# Minibinder design against the KEOPS complex Pcc1-like subunit

The target was the KEOPS complex Pcc1-like subunit from Candidatus Bathyarchaeota archaeon.

Target sequence: MQRPLEVECSVKLEVKPGLLEPILKALKPETVSLPSRRVTVTIDRVGNKLVLTFKARDLTALRAALNSYLRWFSAVQKTLELV

Starting binder sequence: QEDIVRITIEIADAPDQFPVISRVLELADLPATPRRSIEKRDGRRYATIEVVFRRRSTVKAVKKDLRALMRGRSRARVRLLRSLLSLLDAKERR

Modelled complex:
Amino acid sequence: MQRPLEVECSVKLEVKPGLLEPILKALKPETVSLPSRRVTVTIDRVGNKLVLTFKARDLTALRAALNSYLRWFSAVQKTLELV
Amino acid sequence: QEDIVRITIEIADAPDQFPVISRVLELADLPATPRRSIEKRDGRRYATIEVVFRRRSTVKAVKKDLRALMRGRSRARVRLLRSLLSLLDAKERR
């Protein structure tokens, strides 16, 4: 089977144990609002880490999704760590 | 005060995806040099990219970041961002 221009990427995010569930809820796909249909993102919990799995049809879509999720994660994490 | 941030990125089939790895690093505008390793699992090779850096956060700076994220977003995202801003406002009053 010929593989199209698909890229699979996993991002592991370490969070403080007490923040795992609040951040997981904040990173739900409907909340982040992906910019392209050419990428799908799933989020799972593995131990004390959040794992984002991206399946993108091209590099541009992957770049946009990573940027969106990492900016979103950073803002949420910073907020919850301050309050 | 300062927090230590650790982000680990894992890319499947990394030996075949080196151009992708380079461009992923461009996306993050990372403040530190990433560390790269290759792991083998279930007959597949994974590139692991780890970025470790120090980050300072203030309520004022985080509120600015949250407001920048609100433009042109879904209702669920805007609702959550406003909730987070409210938490920061309450923190400042203490």
């Amino acid at each position: 089977m010929q593989r199209p221009l698909e890229v699979e990427c996993s991002v592991k995010l370490e969070v403080k144990p007490g923040l795992l569930e609040p951040i997981l809820k904040a990173l739900k796909p409907e909340t982040v609002s992906l910019p392209s249909r050419r990428v799908t993102v799933t989020i799972d919990r593995v131990g004390n880490k959040l794992v984002l799995t991206f399946k993108a049809r091209d590099l541009t879509a992957l770049r946009a999704a990573l940027n969106s999720y990492l900016r979103w994660f950073s803002a949420v994490q910073k907020t919850l760590e301050l309050v | 005060q300062e927090d230590i941030v650790r982000i680990t990125i894992e890319i499947a089939d990394a030996p075949d995806q080196f151009p992708v790895i380079s461009r992923v690093l461009e996306l993050a505008d990372l403040p530190a040099t990433p560390r790269r390793s290759i792991e083998k699992r279930d007959g597949r090779r994974y590139a692991t990219i780890e970025v470790v850096f120090r980050r300072r956060s203030t309520v004022k700076a985080v509120k600015k970041d949250l407001r920048a994220l609100m433009r042109g977003r879904s209702r669920a995202r805007v609702r959550l961002l406003r909730s987070l801003l409210s938490l920061l406002d309450a923190k400042e009053r203490r």

Every structure and binding effect described here was predicted by computation, and none was measured.

## 1. V62->D

The V62->D swap left predicted affinity for the target about as it was. In binder helix 2, V62 had rested against target K78, T79 and L82. The aspartate touched target A75 and formed a salt bridge with K78, and the binder shifted its pose. The new charge pair may have offset the lost nonpolar packing. The starting sequence remained the working design.

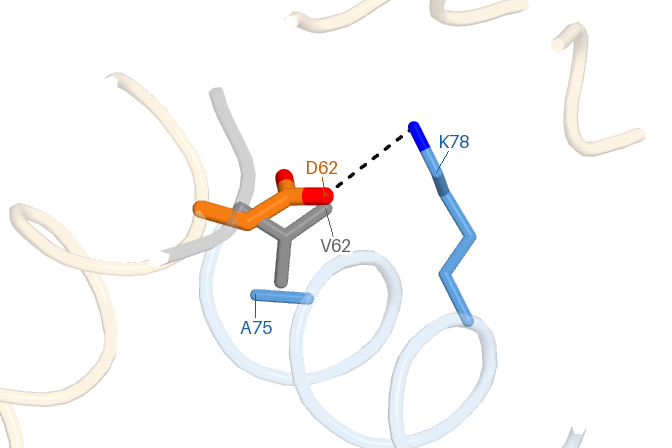
V62->D with the old binder laid onto the new pose, showing the old side chain in gray, the new one in orange, and target A75 and K78 in blue. Dashes in these pictures mark polar contacts in a single prediction; only those that persist from model to model count as bonds in the text.

## 2. R77->Y

Judged against the working design, the R77->Y variant's predicted hold on the target was looser. Binder R77, in helix 3, had lain against target W72. Tyrosine kept that contact and reached target V32, while binder V62 lost touch with target T79. A rigid ring may have suited the site less well than a flexible polar chain. The swap was dropped.

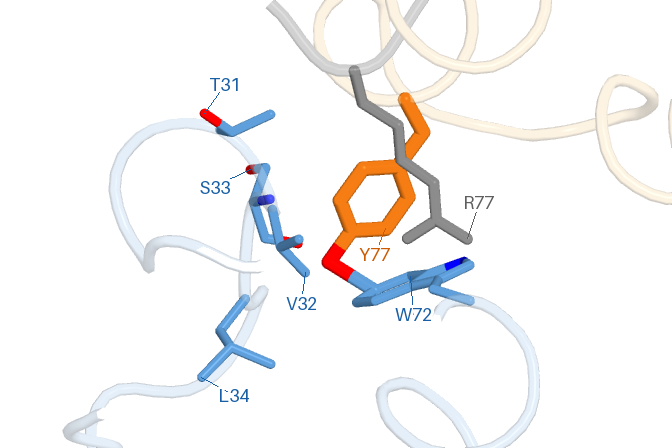
R77->Y beside target T31, V32, S33, L34 and W72.

## 3. V20->S/R77->D/L80->F/L81->D

For V20->S/R77->D/L80->F/L81->D, computed binding showed a loss relative to the working design. Position 20 in binder helix 1 stayed at the margin of the interface, and F80 kept the leucine's contacts with target A26 and W72. Both new aspartates in helix 3 sat close to target E30. Repulsion between like charges was a plausible cause, though no swap was isolated, and none was kept.

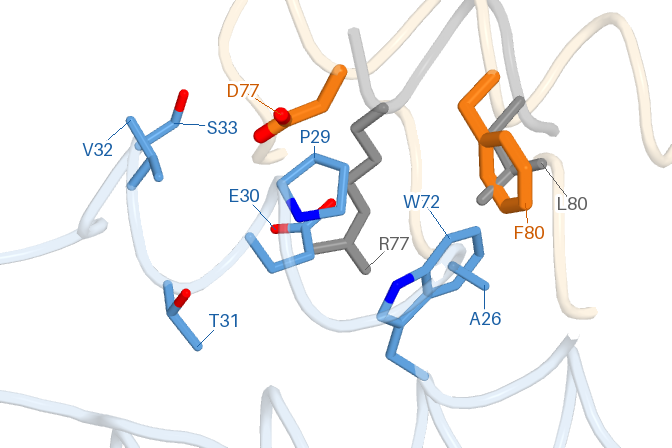
R77->D/L80->F with target A26, P29, E30, T31, V32, S33 and W72.

## 4. R77->L

Variant R77->L behaved in the model as a compromised binder. Leucine touched target E30 and W72, but its helix 3 neighbours L80 and L81 both lost contact with W72. Extra hydrophobicity at this position seemed to disturb the surrounding packing, and the arginine stayed.

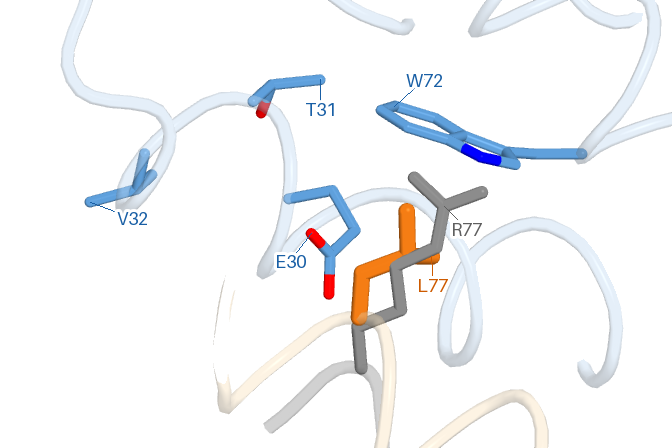
R77->L among target E30, T31, V32 and W72.

## 5. I9->Y/L80->M

The I9->Y/L80->M swaps weakened predicted affinity. In binder strand 1, I9 had sat against target V11, whereas tyrosine only grazed E8 and C9. Binder M80 kept target A26 but not W72. The pose shifted, and the backbone hydrogen bond between binder T8 and target K12 disappeared. The large ring may have upset the pairing of the strands, although the swaps were not separated. The variant was discarded.

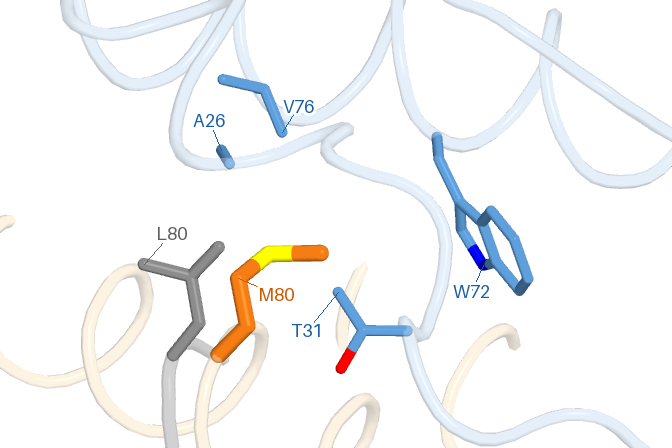
L80->M with target A26, T31, W72 and V76.

## 6. L66->Q

Compared with the working design, the L66->Q variant's modelled hold was neither firmer nor looser. In binder helix 2, a nonpolar contact with target A75 gave way to a hydrogen bond with target T79. Elsewhere, binder D3 paired with target K16, and binder V5 reached target V15 and F73. The site apparently tolerated a polar side chain, but the swap was not carried forward.

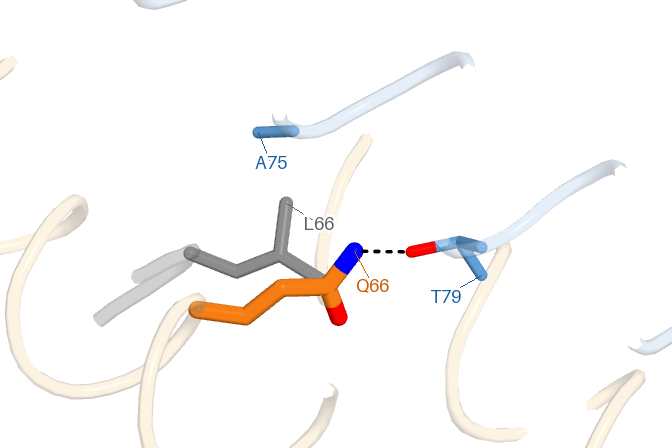
L66->Q next to target A75 and T79.

## 7. E10->W

Predicted binding for E10->W showed a large loss relative to the working design. Binder E10, in strand 1, had shared a backbone hydrogen bond with target S10. Tryptophan lost this bond and only brushed target E8, and binder R55 lost its hydrogen bond to target Q77. Since the link to S10 involved the main chain, the bulky indole probably acted indirectly by disturbing how the strands met. Glutamate was retained.

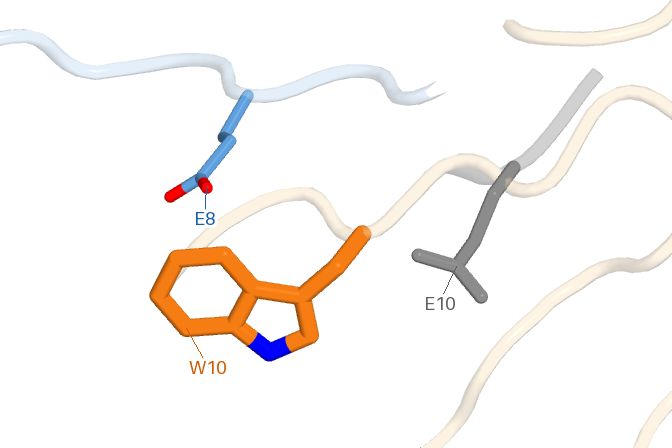
E10->W near target E8, with the old binder laid onto the new pose.

## 8. D3->S

Variant D3->S was predicted to be an improved binder. In the loop before binder strand 1, D3 had placed its negative charge near target E81. Serine instead hydrogen-bonded with E81 and touched target K16. Nearby, binder V5 settled against target V15 and F73, and binder I7 also reached F73. Replacing a repulsion with hydrogen bonding likely let this end of the strand sit closer. This variant became the working design.

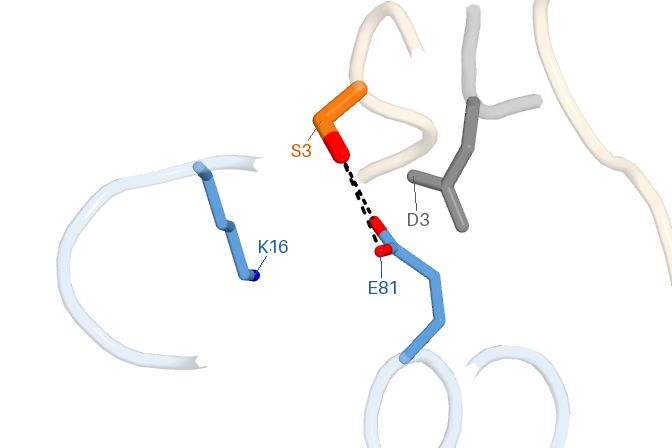
D3->S with target K16 and E81, the old binder laid onto the new pose.

## 9. R55->F/L87->M

The R55->F/L87->M swaps greatly weakened predicted affinity. Binder loop residue R55 had hydrogen-bonded to target S74 while lying against K78. Phenylalanine kept the K78 contact and removed the like-charge pairing, but could not make the hydrogen bond. Binder A28 also lost its bond to target S74. In helix 3, M87 met target V83 more fully than leucine had. The polar bonds around S74 may have mattered more than either gain, though neither swap was tested alone. Both were dropped.

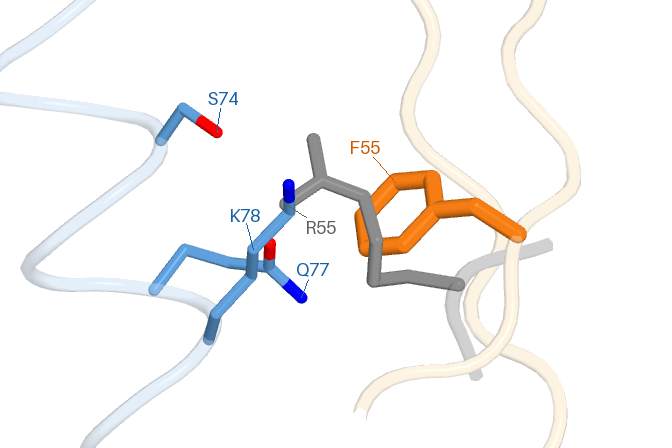
R55->F beside target S74, Q77 and K78.

## 10. Y46->W/R77->Q

Judged against the working design, the Y46->W/R77->Q variant's predicted hold was firmer. In binder strand 3, Y46 had made no consistent contact, and tryptophan only skimmed target E8. Binder R77 by now hydrogen-bonded to the backbone of target V32 while resting on W72, and glutamine preserved both interactions without the charge. The contacts did not explain the gain or show which swap produced it. Both entered the working design.

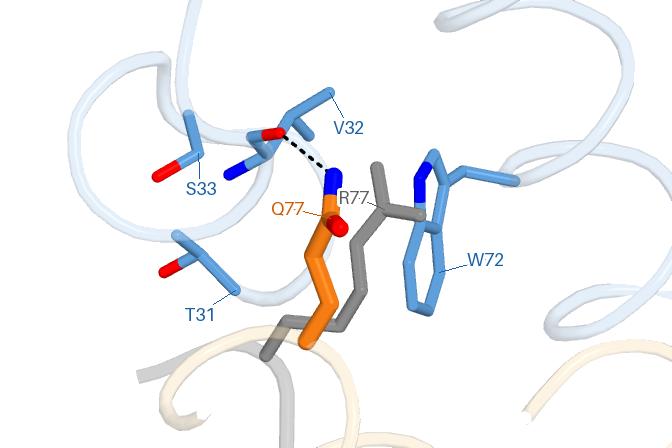
R77->Q with target T31, V32, S33 and W72.

## 11. I7->Q/Q17->V

For I7->Q/Q17->V, computed binding fell far below that of the working design. In binder strand 1, I7 had contacted target L13 and F73, and glutamine kept only L13. Binder V5 lost F73 too. In helix 1, the shorter V17 no longer reached target L59. A polar amide probably suited the nonpolar patch around F73 poorly, but either swap could have contributed. Neither was kept.

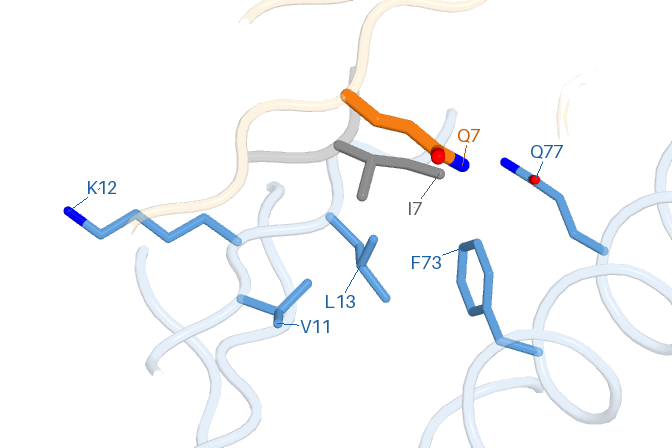
I7->Q among target V11, K12, L13, F73 and Q77.

## 12. A28->N

Variant A28->N was modelled as roughly equivalent to the working design. In binder helix 1, A28 had nestled against target L70 and R71, with its backbone bonded to S74. Asparagine kept L70 and hydrogen-bonded to target N67 and the backbone of R71. However, the S74 bond vanished, as did the salt bridge from binder D29 to target K78. Gains and losses seemed to cancel, and alanine stayed.

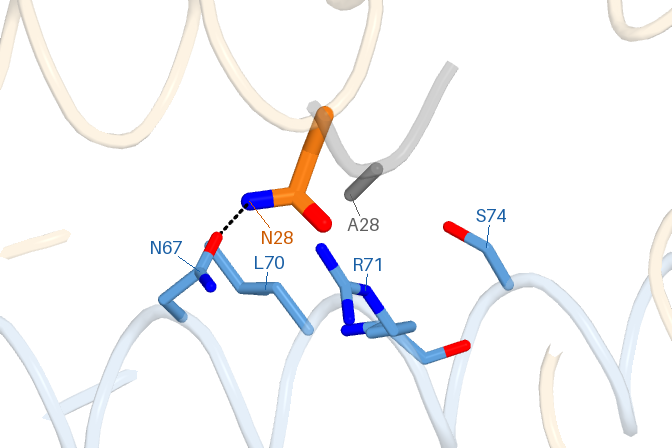
A28->N with target N67, L70, R71 and S74.

## 13. L27->I/L30->V

The L27->I/L30->V swaps left expected affinity essentially unchanged. In binder helix 1, L27 had made only glancing contacts, whereas isoleucine leaned on target L70 and R71. In the following loop, shortening L30 to valine removed its contacts with target L70 and S74. Packing appeared to have moved from one position to the other without net benefit, and the working design stood.

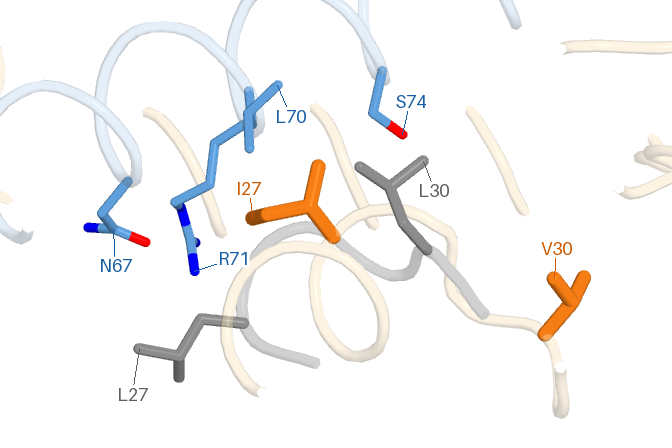
L27->I/L30->V with target N67, L70, R71 and S74, the old binder laid onto the new pose.

## 14. V24->T/L30->F/D65->E/L66->F

Against the working design, the V24->T/L30->F/D65->E/L66->F variant's predicted hold was much looser. Binder T24 kept the valine's contacts with target L66 and N67, and binder E65 kept the salt bridge to target K78. The rings added packing, F30 against target F73 and F66 against target A75 and T79. In helix 3, however, binder Q77 lost its bond to target V32, and binder L80 left target T31. Added bulk may have displaced that helix, but the local contacts did not explain so large a loss. The set was rejected.

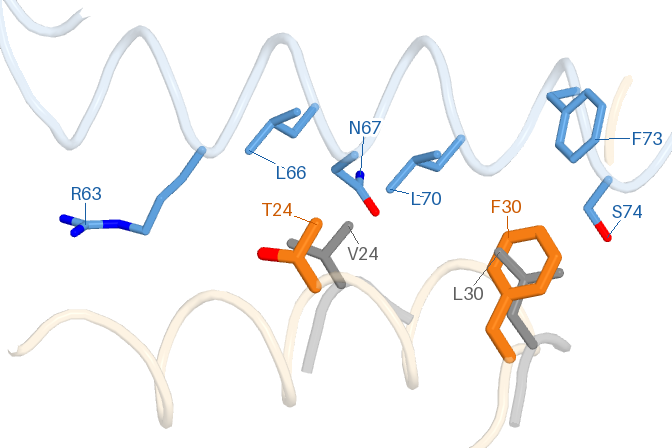
V24->T/L30->F with target R63, L66, N67, L70, F73 and S74.

## 15. R6->M/R44->L

Modelled binding for R6->M/R44->L showed a large loss relative to the working design. In binder strand 1, M6 retained the backbone bond and packing with target E14 but lost the arginine's salt bridge. In strand 3, L44 gave up a salt bridge to target E8 and found no replacement. Charge pairing with these acidic residues probably mattered, although the share of each bridge was unresolved. Both arginines stayed.

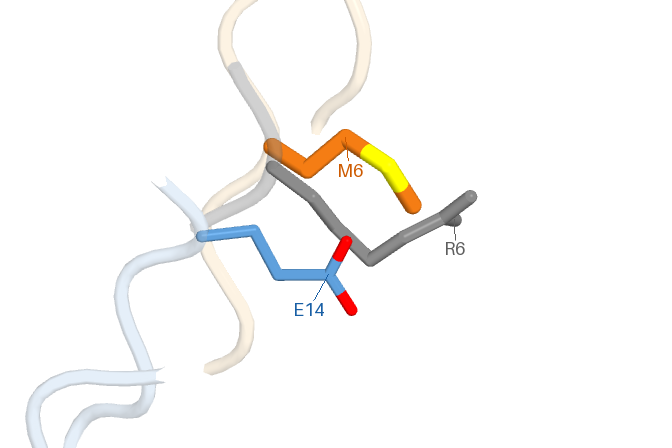
R6->M beside target E14.

## 16. T8->Y/Q77->W

Variant T8->Y/Q77->W was predicted to be a severely compromised binder. In binder strand 1, Y8 kept the backbone bond to target K12 and added packing against it. Binder W77 touched target V32 and W72 but lost glutamine's hydrogen bond to the V32 backbone. Binder V5 and I7 also came away from target F73. The result echoed the earlier loss with tyrosine at position 77, though Y8 could have shared the blame. Neither swap was adopted.

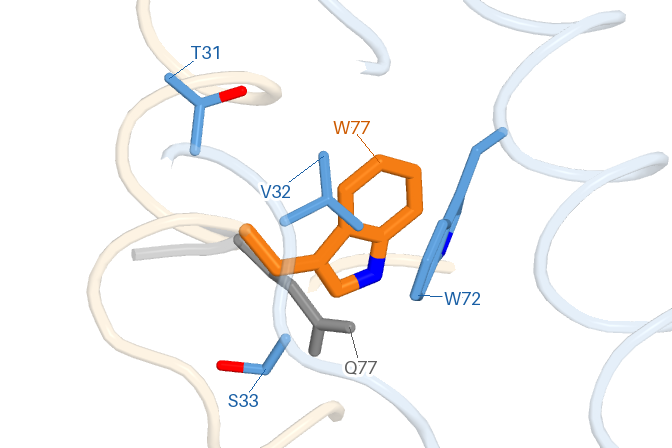
Q77->W with target T31, V32, S33 and W72.

## 17. A76->Q

The A76->Q swap left computed affinity about where it was. In binder helix 3, A76 had no lasting contact with the target, and the longer glutamine only just reached target E30 and T31. Binder L80 lost its contact with T31. The position seemed too peripheral for this change to matter, and alanine was retained.

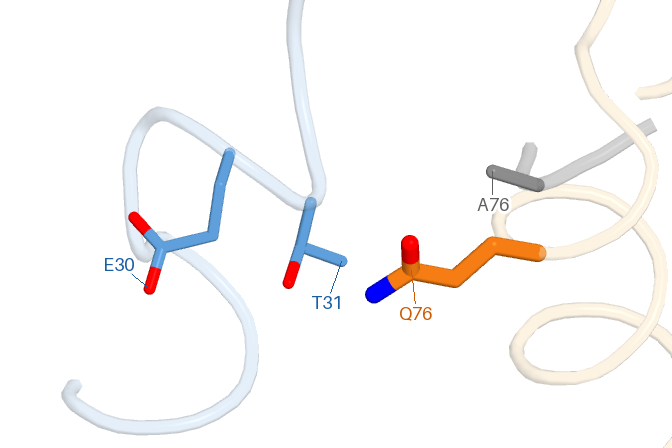
A76->Q near target E30 and T31.

## 18. A12->P/A68->D/L69->I/L80->M

Judged against the working design, the A12->P/A68->D/L69->I/L80->M variant's predicted hold was firmer. In binder strand 1, proline, which has no backbone NH, gave up alanine's main-chain bond to target E8. In helix 2, D68 brought a negative charge into light contact with target R71, and I69 met R71 more fully than leucine had. In helix 3, M80 exchanged target T31 and W72 for A26.

Elsewhere, binder Q17 gained a hydrogen bond to target R63 and binder R55 bonded to the backbone of target S74, while binder R44 lost its salt bridge. A better fit around R71 may have helped, but no single swap could be credited, and L80->M had also appeared in a losing variant. All four entered the working design.

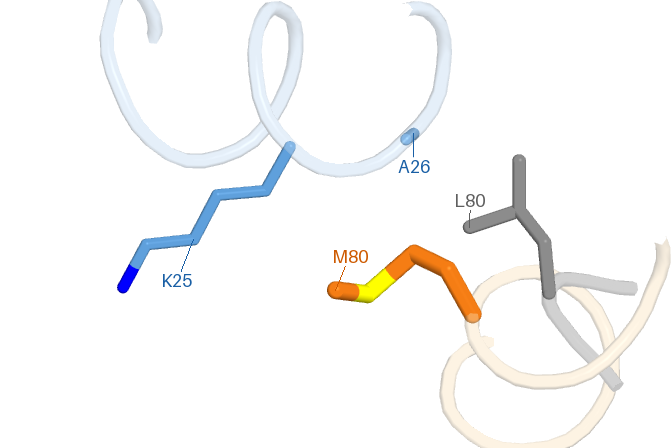
L80->M with target K25 and A26, the old binder laid onto the new pose.

## 19. Q17->L/D65->E

For Q17->L/D65->E, predicted binding showed a large loss relative to the working design. Leucine could not keep binder Q17's hydrogen bond to target R63, and contacts along helix 1 rearranged, with binder V24 leaving target L66 and N67. Binder E65 preserved the salt bridge to target K78. The lost polar anchor was a plausible cause, but D65->E had featured in another large loss and could not be cleared. Both swaps were dropped.

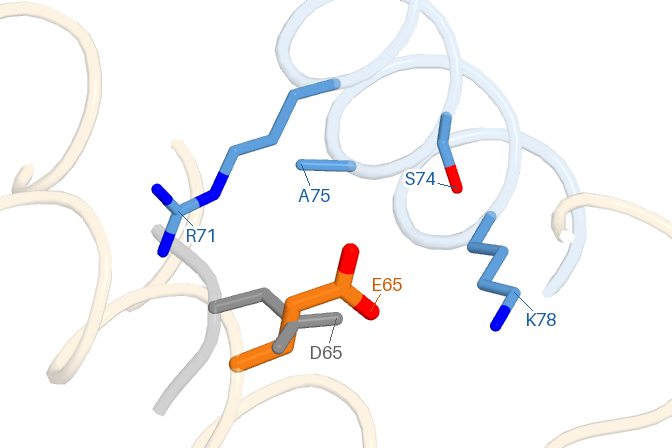
D65->E with target R71, S74, A75 and K78.

## The final design

The best design was variant 18, which carried D3->S/A12->P/Y46->W/A68->D/L69->I/R77->Q/L80->M relative to the start. It was predicted to bind far better than the starting design, and its interface was modelled with confidence.

Final binder sequence: QESIVRITIEIPDAPDQFPVISRVLELADLPATPRRSIEKRDGRRWATIEVVFRRRSTVKAVKKDLRDIMRGRSRAQVRMLRSLLSLLDAKERR

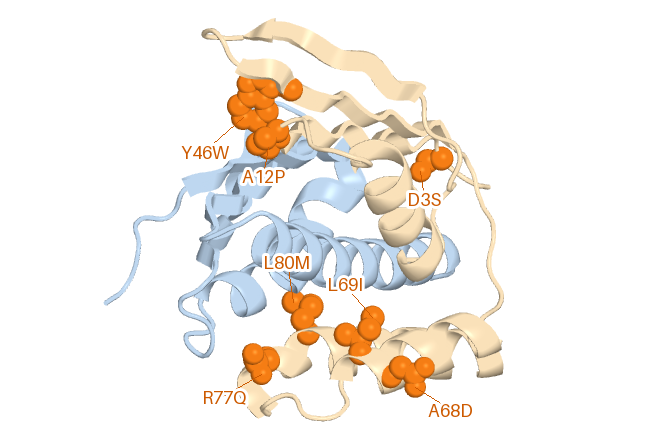
The whole final complex, with the target in pale blue, the binder in pale orange and the side chains that differ from the start as orange spheres.

## What this target wanted from a binder

The predictions favored intact pairing along binder strand 1, where R6, T8 and E10 made backbone bonds to target E14, K12 and S10. Aliphatic side chains at binder positions 5, 7, 9 and 11 covered target V15, F73, L13, V11 and C9. Every variant with a large aromatic at binder position 8, 9 or 10 fared worse, although only position 10 was tested alone.

Across the target's helices, the favored design combined nonpolar packing with polar anchors. Binder V24, A28 and L30 covered the surface around target L66 and L70, and binder I69 met target R71. Binder V62, L84 and L88 gathered around target T79 and L82. The anchors ran from binder Q17 to target R63, from binder R55 to target S74 and Q77, and from binder D29 and D65 to target K78.

The clearest single preference was for a small, neutral hydrogen-bonding residue at binder position 3, beside target E81. At binder position 77, the predictions favored a flexible polar chain, glutamine or arginine, that could rest on target W72 and reach the backbone of V32. They argued against aromatics or leucine there, and against acidic residues close to target E81 or E30. Variants with nonpolar replacements for binder R6, Q17 or R55 also did much worse, though each carried another swap. Extra hydrophobic contact did not reliably improve predicted binding, especially when it cost a polar bond.